# Mutating a minibinder against a CxC3 like cysteine cluster protein

The target is the CxC3 like cysteine cluster domain-containing protein of Dissostichus mawsoni.

Target sequence: MALCSCVRFVPVEIPDKICGCASESLSLKPGKTVTNTIIKNTLSVLQGRHELSMPELACEACAATWTTGVDDLLLSDYWPATLHFATIYATDVFFSFEEMKMAAPGLSFQAYLRMLDQRTLRFATGKISTDSFIKSFLEWEAVRYEVISCARRSPSPVLRAALICLQFPWMKPQALPFQECS

Starting binder sequence: DDKDEKERKFLRLYILFIKVKRLLKIVEFDKDDLRLILELLKRILERMQAIIKKFEDDDDDDDDDDFDKEEIKKVLKEIKRVIKRIERKIDELE

Folding the sequences together gives this model.
């Protein structure tokens, strides 16, 4: 009996259409392998390290293609550690670590990551890289600080509110007051 | 590694650019707000270009896999396109 191999994808939203052809012509195929992925499972529980494939689409009628990009990852609440997607984090992992660090200031990155590893028993032979996580957490913080700094310097209430809204993936800009003046 | 740091700094700027681009799709900004956004995007572009120039001046490293010049060119082209689009919108509101 040959062993069955199954492809598992990074759980990002994929487009319904990439060209003018019928959507039945689209095929989903495995793209680049991401060796270090922290995801949420179906119970919205953060998991430890997974080895997954980036989804790609190809139209079999016209050869149009689509690949997962940085903006697609961010829309699905994932954070890429690099431009080439060697490592990807569910963004909630950074919020969760920040919240736990405030409650327990002595919490180390290594202790937090070991907790996540315990949740991913299916891939027990792999561990989350502490160095990659620290660097990605600091970049996530840096982006937040850049946006907050821009908001604080803005003389416009509309632009300030819009920039602040970007801090929270679940906040919608239309929930903020808007004044339209010409 | 200097190469890895340059890539992280570029990715940071790219993510900032994507966030600003999303605001432009969601909010109808007036002329004065568009000028502020334009200044912000031009600063992001200048910072991206400074990273690229410093990388080219350090031409004795092994930059083969982690920092694709083709991806960088695509990003720079996109932010320049958005900047030109905003400039045209500002001119239309004159």
């Amino acid at each position: 009996m040959a062993l069955c191999s199954c492809v598992r994808f990074v759980p990002v939203e994929i487009p319904d259409k990439i060209c003018g052809c019928a959507s039945e012509s689209l095929s989903l195929k495995p793209g680049k392998t991401v060796t270090n992925t922290i995801i949420k499972n179906t119970l919205s529980v953060l998991q430890g390290r997974h080895e997954l494939s980036m989804p790609e689409l190809a139209c079999e009628a016209c050869a149009a293609t689509w690949t997962t990009g940085v903006d697609d990852l961010l829309l699905s609440d994932y954070w890429p550690a690099t431009l080439h997607f060697a490592t990807i984090y569910a963004t909630d992992v950074f919020f969760s670590f920040e919240e736990m660090k405030m409650a327990a200031p002595g919490l180390s990155f290594q202790a937090y990551l070991r907790m996540l590893d315990q949740r991913t028993l299916r891939f027990a032979t792999g561990k989350i890289s502490t160095d990659s996580f620290i660097k990605s957490f600091l970049e996530w913080e840096a982006v937040r600080y850049e946006v907050i700094s821009c908001a604080r310097r803005s003389p416009s209430p509309v632009l300030r509110a819009a920039l602040i809204c970007l801090q929270f993936p679940w906040m919608k800009p239309q929930a903020l007051p808007f004044q339209e003046c010409s | 590694d200097d190469k890895d740091e340059k890539e992280r700094k570029f990715l940071r700027l790219y993510i900032l650019f994507i966030k600003v681009k999303r605001l432009l799709k969601i909010v109808e900004f007036d002329k004065d707000d568009l000028r502020l956004i334009l200044e912000l995007l031009k600063r992001i572009l200048e910072r991206m270009q400074a990273i690229i120039k410093k990388f080219e001046d350090d031409d004795d490293d092994d930059d083969d896999d982690d920092f694709d010049k083709e991806e960088i060119k695509k990003v720079l082209k996109e932010i320049k396109r958005v900047i030109k689009r905003i400039e045209r919108k500002i001119d239309e509101l004159e």

All structures and binding effects here are model predictions, so experiments might show something different.

1. What happens with lysine in place of Arg12 and phenylalanine in place of Ile26, both in the binder's first helix? The variant is computed to be unfavorable against the starting design, which remains the incumbent, or best so far. Lys12 keeps its positive charge but loses arginine's salt bridge to target Glu139, although binder Arg8 forms one instead. Phe26 meets target Pro173 as isoleucine did, so the change at 12 is the likelier cost.

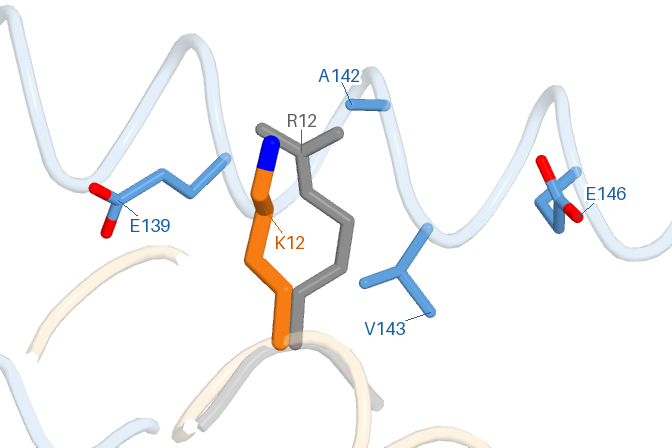
Lysine in place of Arg12 near target Glu139 and Val143, with the old side chain gray, the new one orange and the target blue. Only one of the repeated predictions is pictured each time, with dashes for its possible hydrogen bonds; some don't hold up in repeat predictions, and the text doesn't count them.

2. How does the binder fare with alanine in place of Leu23 and glutamate in place of loop residue Asp66? This pair is computed to be strongly unfavorable. Leucine rests against Ala162, Leu163 and Leu166 on a target helix, whereas alanine only grazes Leu166, probably leaving that hydrophobic patch uncovered. The backbone hydrogen bond from position 66 to target His84 also disappears.

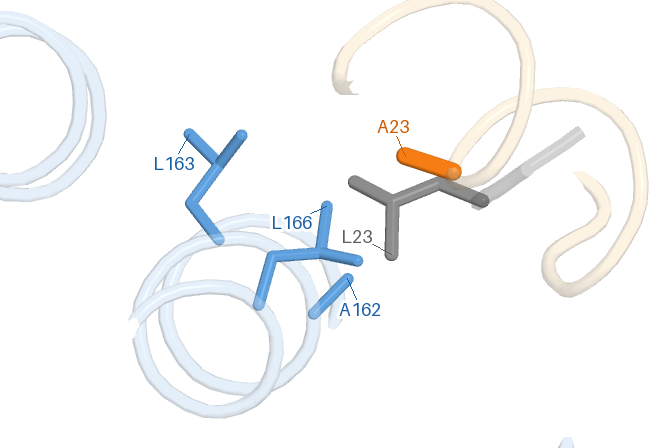
Alanine in place of Leu23, beside target Ala162, Leu163 and Leu166.

3. What about tyrosine in place of both Phe10 and Phe67? The change is computed to be unfavorable. Both phenylalanines lie against Leu83 in a target loop. Tyr10 keeps that contact, but Tyr67 nearly loses it, and binder Tyr14 and Asp66 lose their hold on the loop. The added hydroxyls may suit this greasy spot poorly.

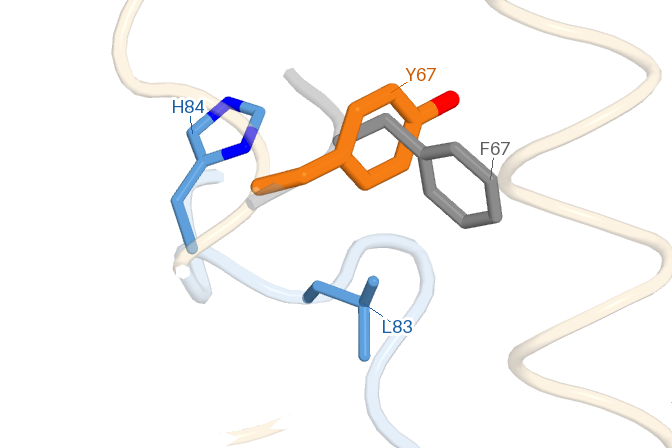
Tyrosine in place of Phe67, near target Leu83 and His84.

4. What follows from phenylalanine in place of Glu7 and valine in place of Ile26? Together they are computed to be very unfavorable. Phe7 touches target Thr82 and Leu83 but cannot make glutamate's hydrogen bond to the Leu83 backbone. The shorter Val26 no longer reaches target Pro173. Either loss could matter.

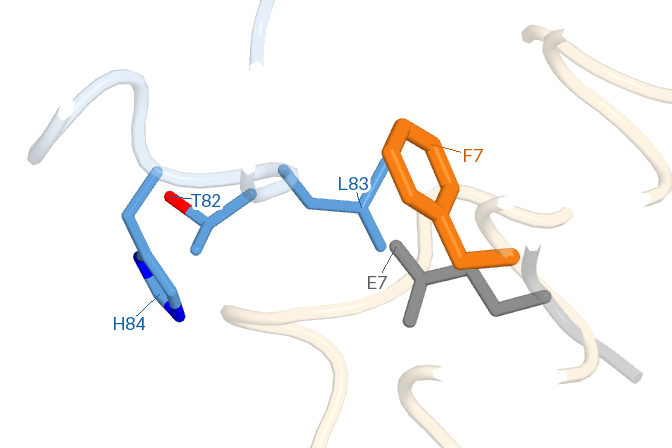
Phenylalanine in place of Glu7, with target Thr82, Leu83 and His84.

5. What is the effect of methionine in place of Leu16 and, in the second helix, phenylalanine in place of Asp33? It is computed to be strongly unfavorable. Met16 keeps contact with target Glu146 and adds Val143. Phe33 leans on target Leu159 but gives up aspartate's hydrogen bond to Ser156, a polar link that may help position this helix.

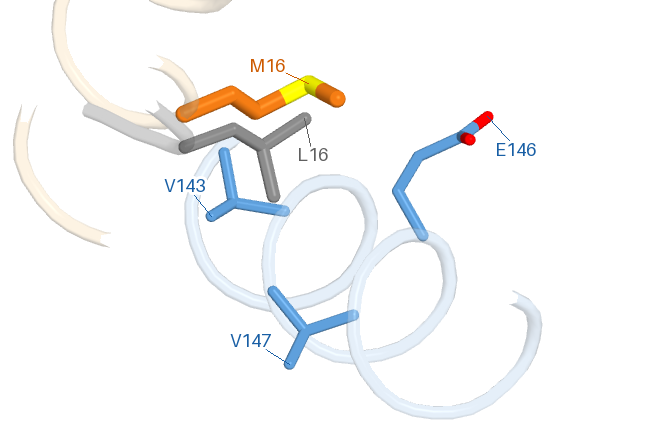
Methionine in place of Leu16, facing target Val143, Glu146 and Val147.

6. How do valine in place of Ile15 and tyrosine in place of Arg47 work out? The variant is computed to be highly unfavorable, and the model cannot place it reliably on the target. In the incumbent, Ile15 nestles against target Leu74, Trp79 and Val143, and Arg47 forms a salt bridge with target Glu146. Valine is smaller and tyrosine uncharged, but there are no trustworthy new contacts to show which matters.

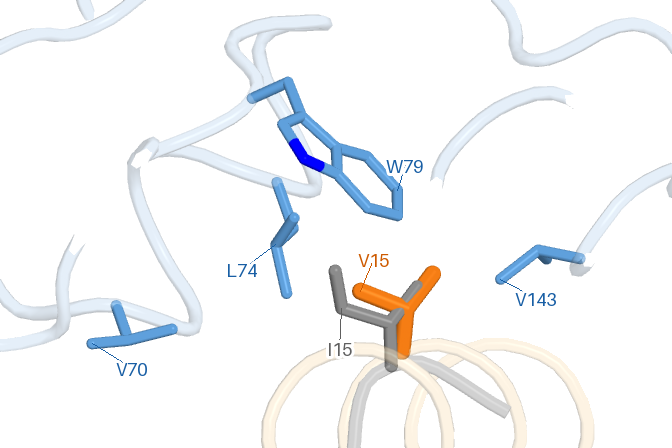
Valine in place of Ile15, with target Val70, Leu74, Trp79 and Val143.

7. What comes of threonine in place of Glu7 and valine in place of Leu23? This combination is computed to be very unfavorable. Val23 still meets target Ala162, Leu163 and Leu166. Thr7 touches target Leu83 without the backbone hydrogen bond, and binder Asp66 and Phe67 also detach from that loop, suggesting that the trouble lies there.

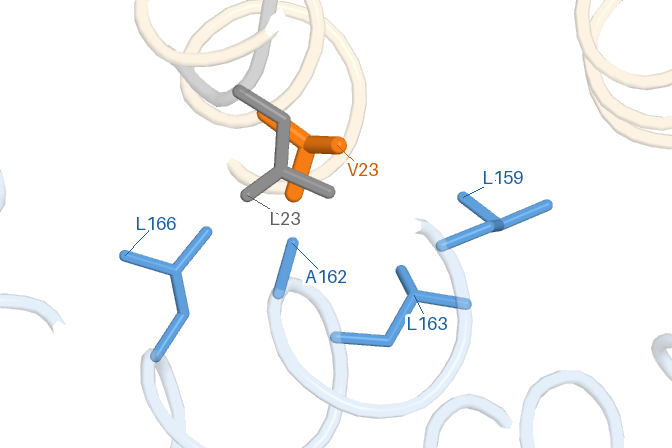
Valine in place of Leu23, near target Leu159, Ala162, Leu163 and Leu166.

8. And isoleucine in place of Phe10, with leucine in place of loop residue Asp65? The result is computed to be strongly unfavorable. Ile10 loses the ring's contact with target Leu83, and Leu65 loses aspartate's faint one with target His84. Binder Ile15 and Ile26 also slip from target Val143 and Pro173, so the disturbance seems to spread.

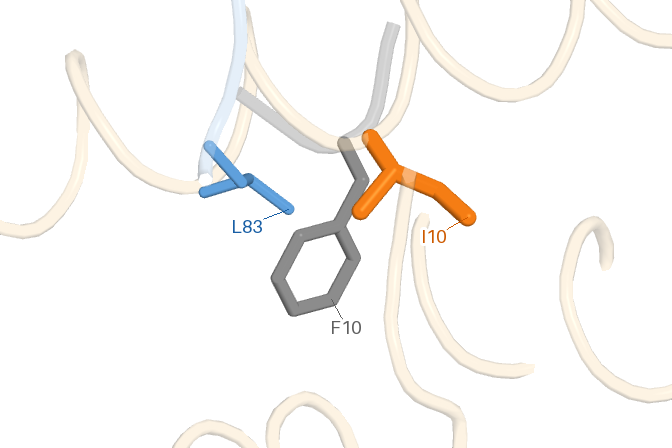
Isoleucine in place of Phe10, near target Leu83.

9. What does the model make of phenylalanine in place of Ile15 and histidine in place of Asp66? They are computed to be highly unfavorable. The ring keeps target Leu74 and Trp79 and reaches Val70 and Pro80, but leaves Val143, perhaps because its shape fits the site differently. His66 only brushes target His84, without the backbone hydrogen bond.

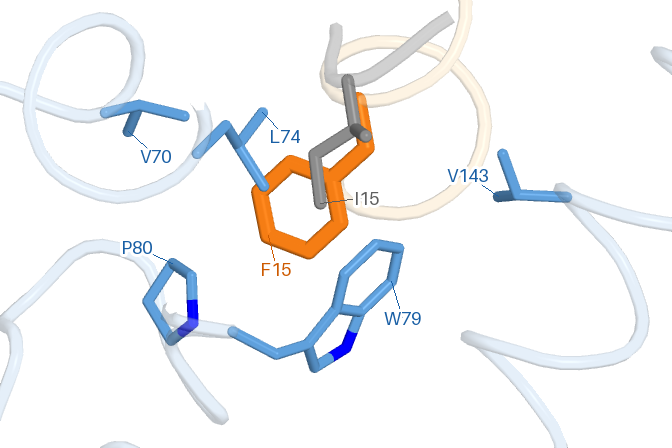
Phenylalanine in place of Ile15, among target Val70, Leu74, Trp79, Pro80 and Val143.

10. What happens with serine in place of Ile18 and, in the third helix, arginine in place of Lys73? The variant is computed to be favorable and becomes the incumbent, carrying both mutations forward. Isoleucine pressed against target Val70, Asp71 and Leu74. Serine instead hydrogen bonds to Asp71, which also gains a salt bridge from binder Lys21. Polar partners plausibly suit this carboxylate better than a hydrocarbon does. Position 73 stays off the target, though its contribution is not tested separately.

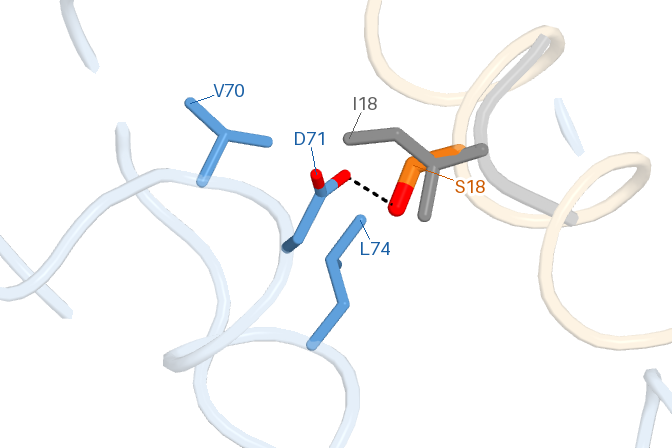
Serine in place of Ile18, beside target Val70, Asp71 and Leu74.

11. What about alanine in place of Lys53 and leucine in place of Asp58, both in the second helix? Their effect is computed to be neutral, and the incumbent stays. Neither position has a lasting contact with the target before or after, which probably explains the tolerance.

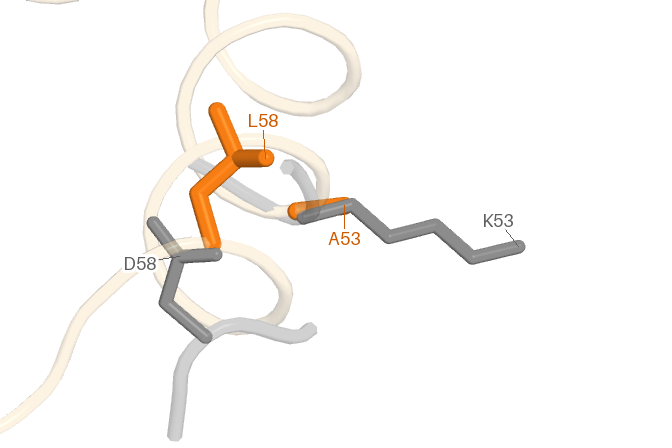
Alanine in place of Lys53 and leucine in place of Asp58, with no target residue close enough to draw.

12. How does the binder respond to leucine in place of Arg8 and glutamate in place of Arg12? The pair is computed to be strongly unfavorable. Leu8 still touches target Lys135 and Glu139 and removes a positive charge near Lys135. Glu12, however, turns the salt bridge with Glu139 into a meeting of negative charges, which likely outweighs any relief.

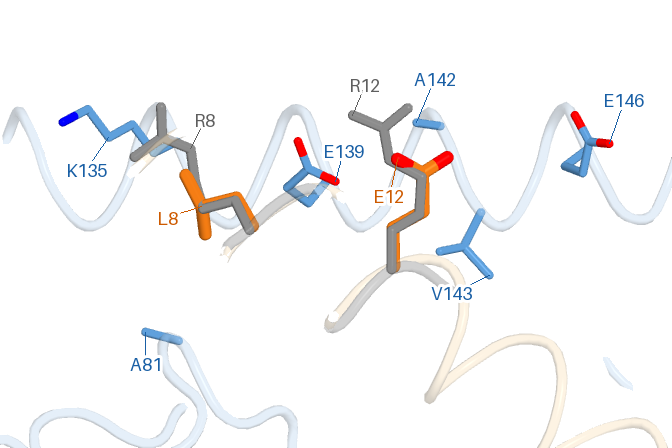
Glutamate in place of Arg12 and leucine in place of Arg8, near target Lys135, Glu139 and Val143.

13. What results from methionine in place of Tyr14 and phenylalanine in place of Leu36? This variant is computed to be favorable, and both mutations pass into the new incumbent. Met14 retains tyrosine's contacts with target Val70 and Leu83. Phe36 keeps target Pro155 and Leu159 and extends to Arg153 and Ser154, while binder Leu23 and Asp33 also settle against Leu159. The broad ring may cover this stretch better, but methionine could share the credit.

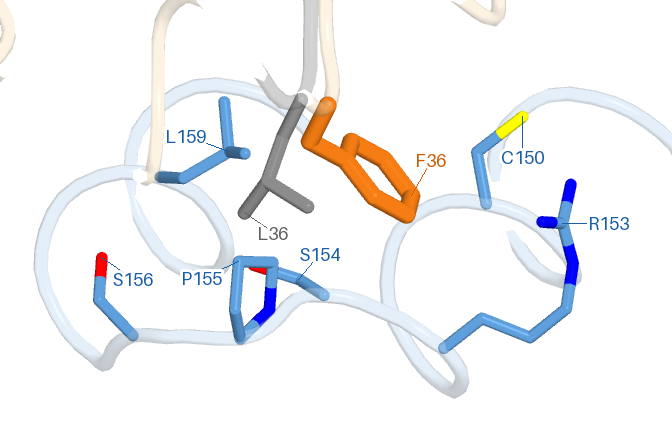
Phenylalanine in place of Leu36, against target Arg153, Ser154, Pro155 and Leu159.

14. What if leucine stands in place of both Phe10 and Lys19? The exchange is computed to be neutral and is not kept. Leu10 sits against target Leu83, which Phe10 by now only skims. Leu19 trades lysine's packing against target Val143 for glancing contacts with Val143, Val147 and Leu166. Small gains and losses may cancel.

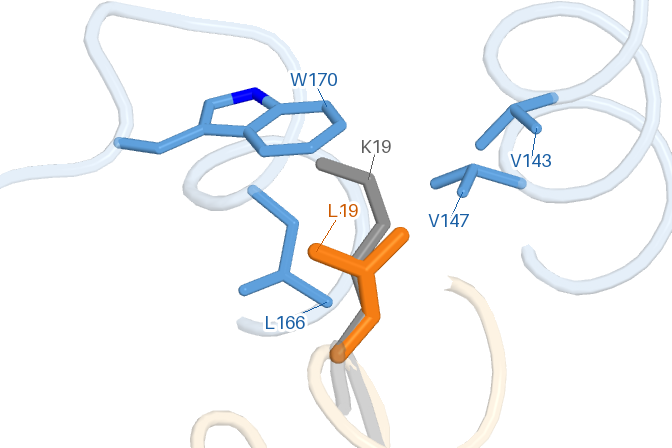
Leucine in place of Lys19, with target Val143, Val147, Leu166 and Trp170.

15. How does leucine in place of Lys19 fare alongside methionine in place of Leu40? The variant is computed to be essentially level with the incumbent, which stays. Leu19 again touches the target only lightly, and Met40 lies against target Cys150 as leucine did. Either hydrophobic side chain seems adequate at 40.

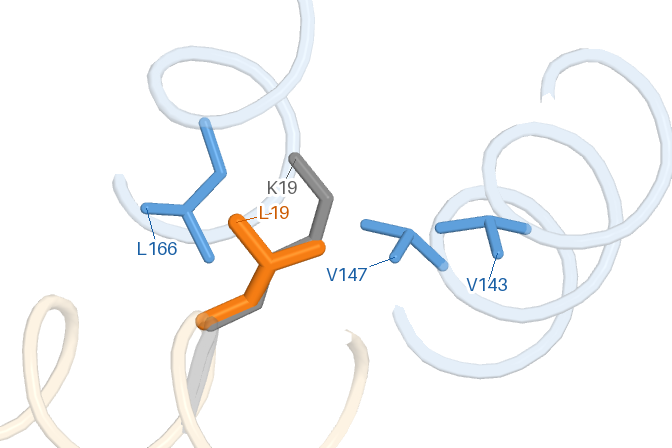
Leucine in place of Lys19, near target Val143, Val147 and Leu166.

16. What do arginine in place of Glu7 and alanine in place of Leu16 bring? They are computed to be unfavorable. Arg7 weakens the contact with target Leu83, and Ala16 falls short of target Glu146. Binder Arg47 also loses its salt bridge to Glu146, hinting that leucine's bulk supports that pairing.

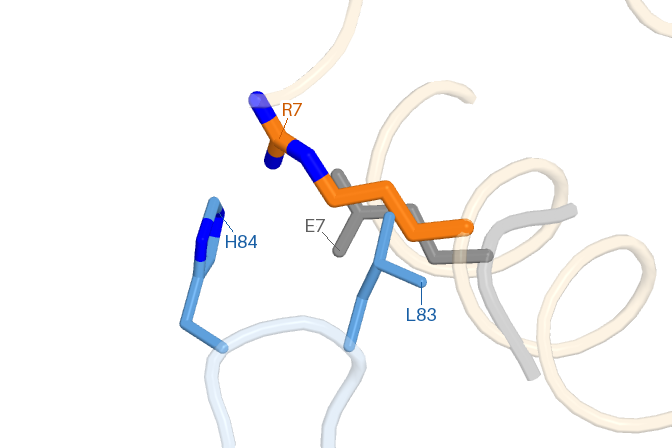
Arginine in place of Glu7, beside target Leu83 and His84.

17. What of leucine in place of Lys19 with valine in place of Leu23? The outcome is computed to be neutral, so neither is adopted. Position 19 shifts from target Val143 to Leu166, while Val23 keeps Ala162 and Leu166 but loses Leu159 and Leu163. Valine is tolerated here, which points toward Thr7 as the problem in variant 7, although the surrounding binder differs.

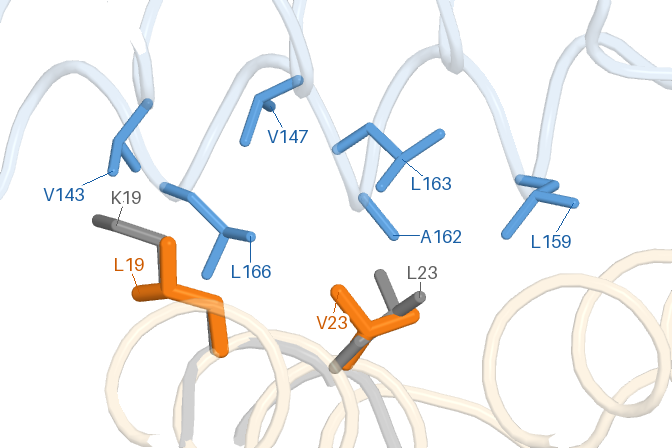
Valine in place of Leu23 and leucine in place of Lys19, near target Val143, Ala162 and Leu166.

18. What happens with histidine in place of Glu7 and threonine in place of Met48? The pair is computed to make little difference and is not kept. His7 rests on target Leu83 like glutamate, which in this incumbent already lacks its backbone hydrogen bond. Position 48, in the second helix, stays clear of the target.

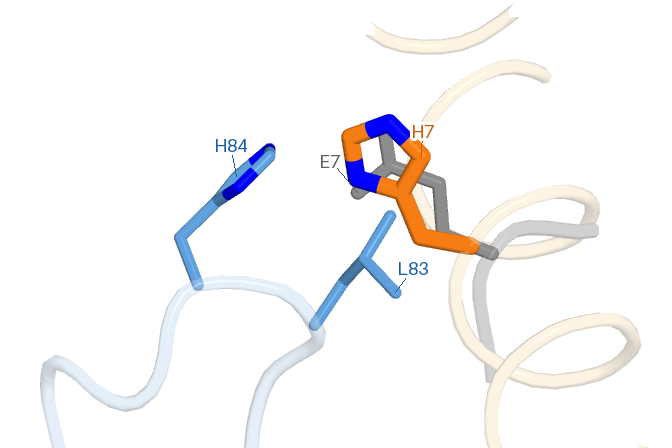
Histidine in place of Glu7, next to target Leu83 and His84.

The best design overall is variant 13, with Met14, Ser18, Phe36 and Arg73. It is predicted to bind better than the start, with a confidently modelled interface.

Final binder sequence: DDKDEKERKFLRLMILFSKVKRLLKIVEFDKDDLRFILELLKRILERMQAIIKKFEDDDDDDDDDDFDKEEIRKVLKEIKRVIKRIERKIDELE

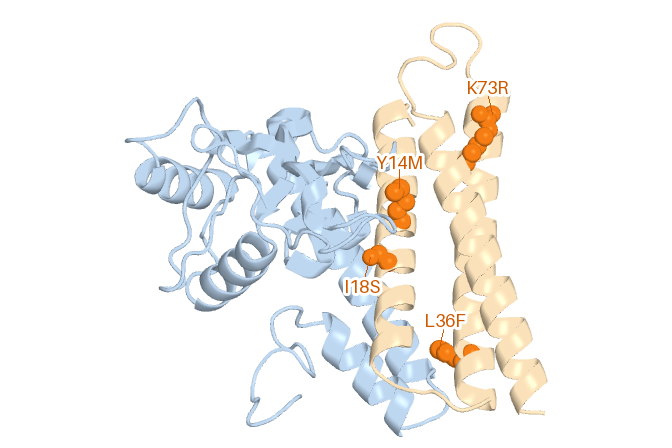
The final complex, with the target pale blue, the binder pale orange and the side chains that differ from the start as orange spheres.

What does this target want from a binder? Since the mutations came in pairs, preferences at individual positions are inferences. The predictions favor hydrophobic side chains along the binder's first two helices: isoleucine at 15 against target Leu74 and Trp79, leucine at 16 by Glu146, leucine or valine at 23 against Ala162 and Leu166, and phenylalanine at 36 over Arg153 to Leu159. Binder Leu11, Met14 and Phe67 cover target Leu83, while leucine or methionine at 40 meets Cys150.

Around this packing, the predictions favor matched polar partners: binder Arg12 for target Glu139, Arg47 for Glu146, Ser18 and Lys21 for Asp71, and Asp33 for Ser156. They disfavor a negative charge at 12, alanine at 16 or 23, resizing Ile15, and most changes that loosen the hold on the target's Leu83 and His84 loop. Binder positions 19, 48, 53 and 58 appear tolerant of the replacements tried.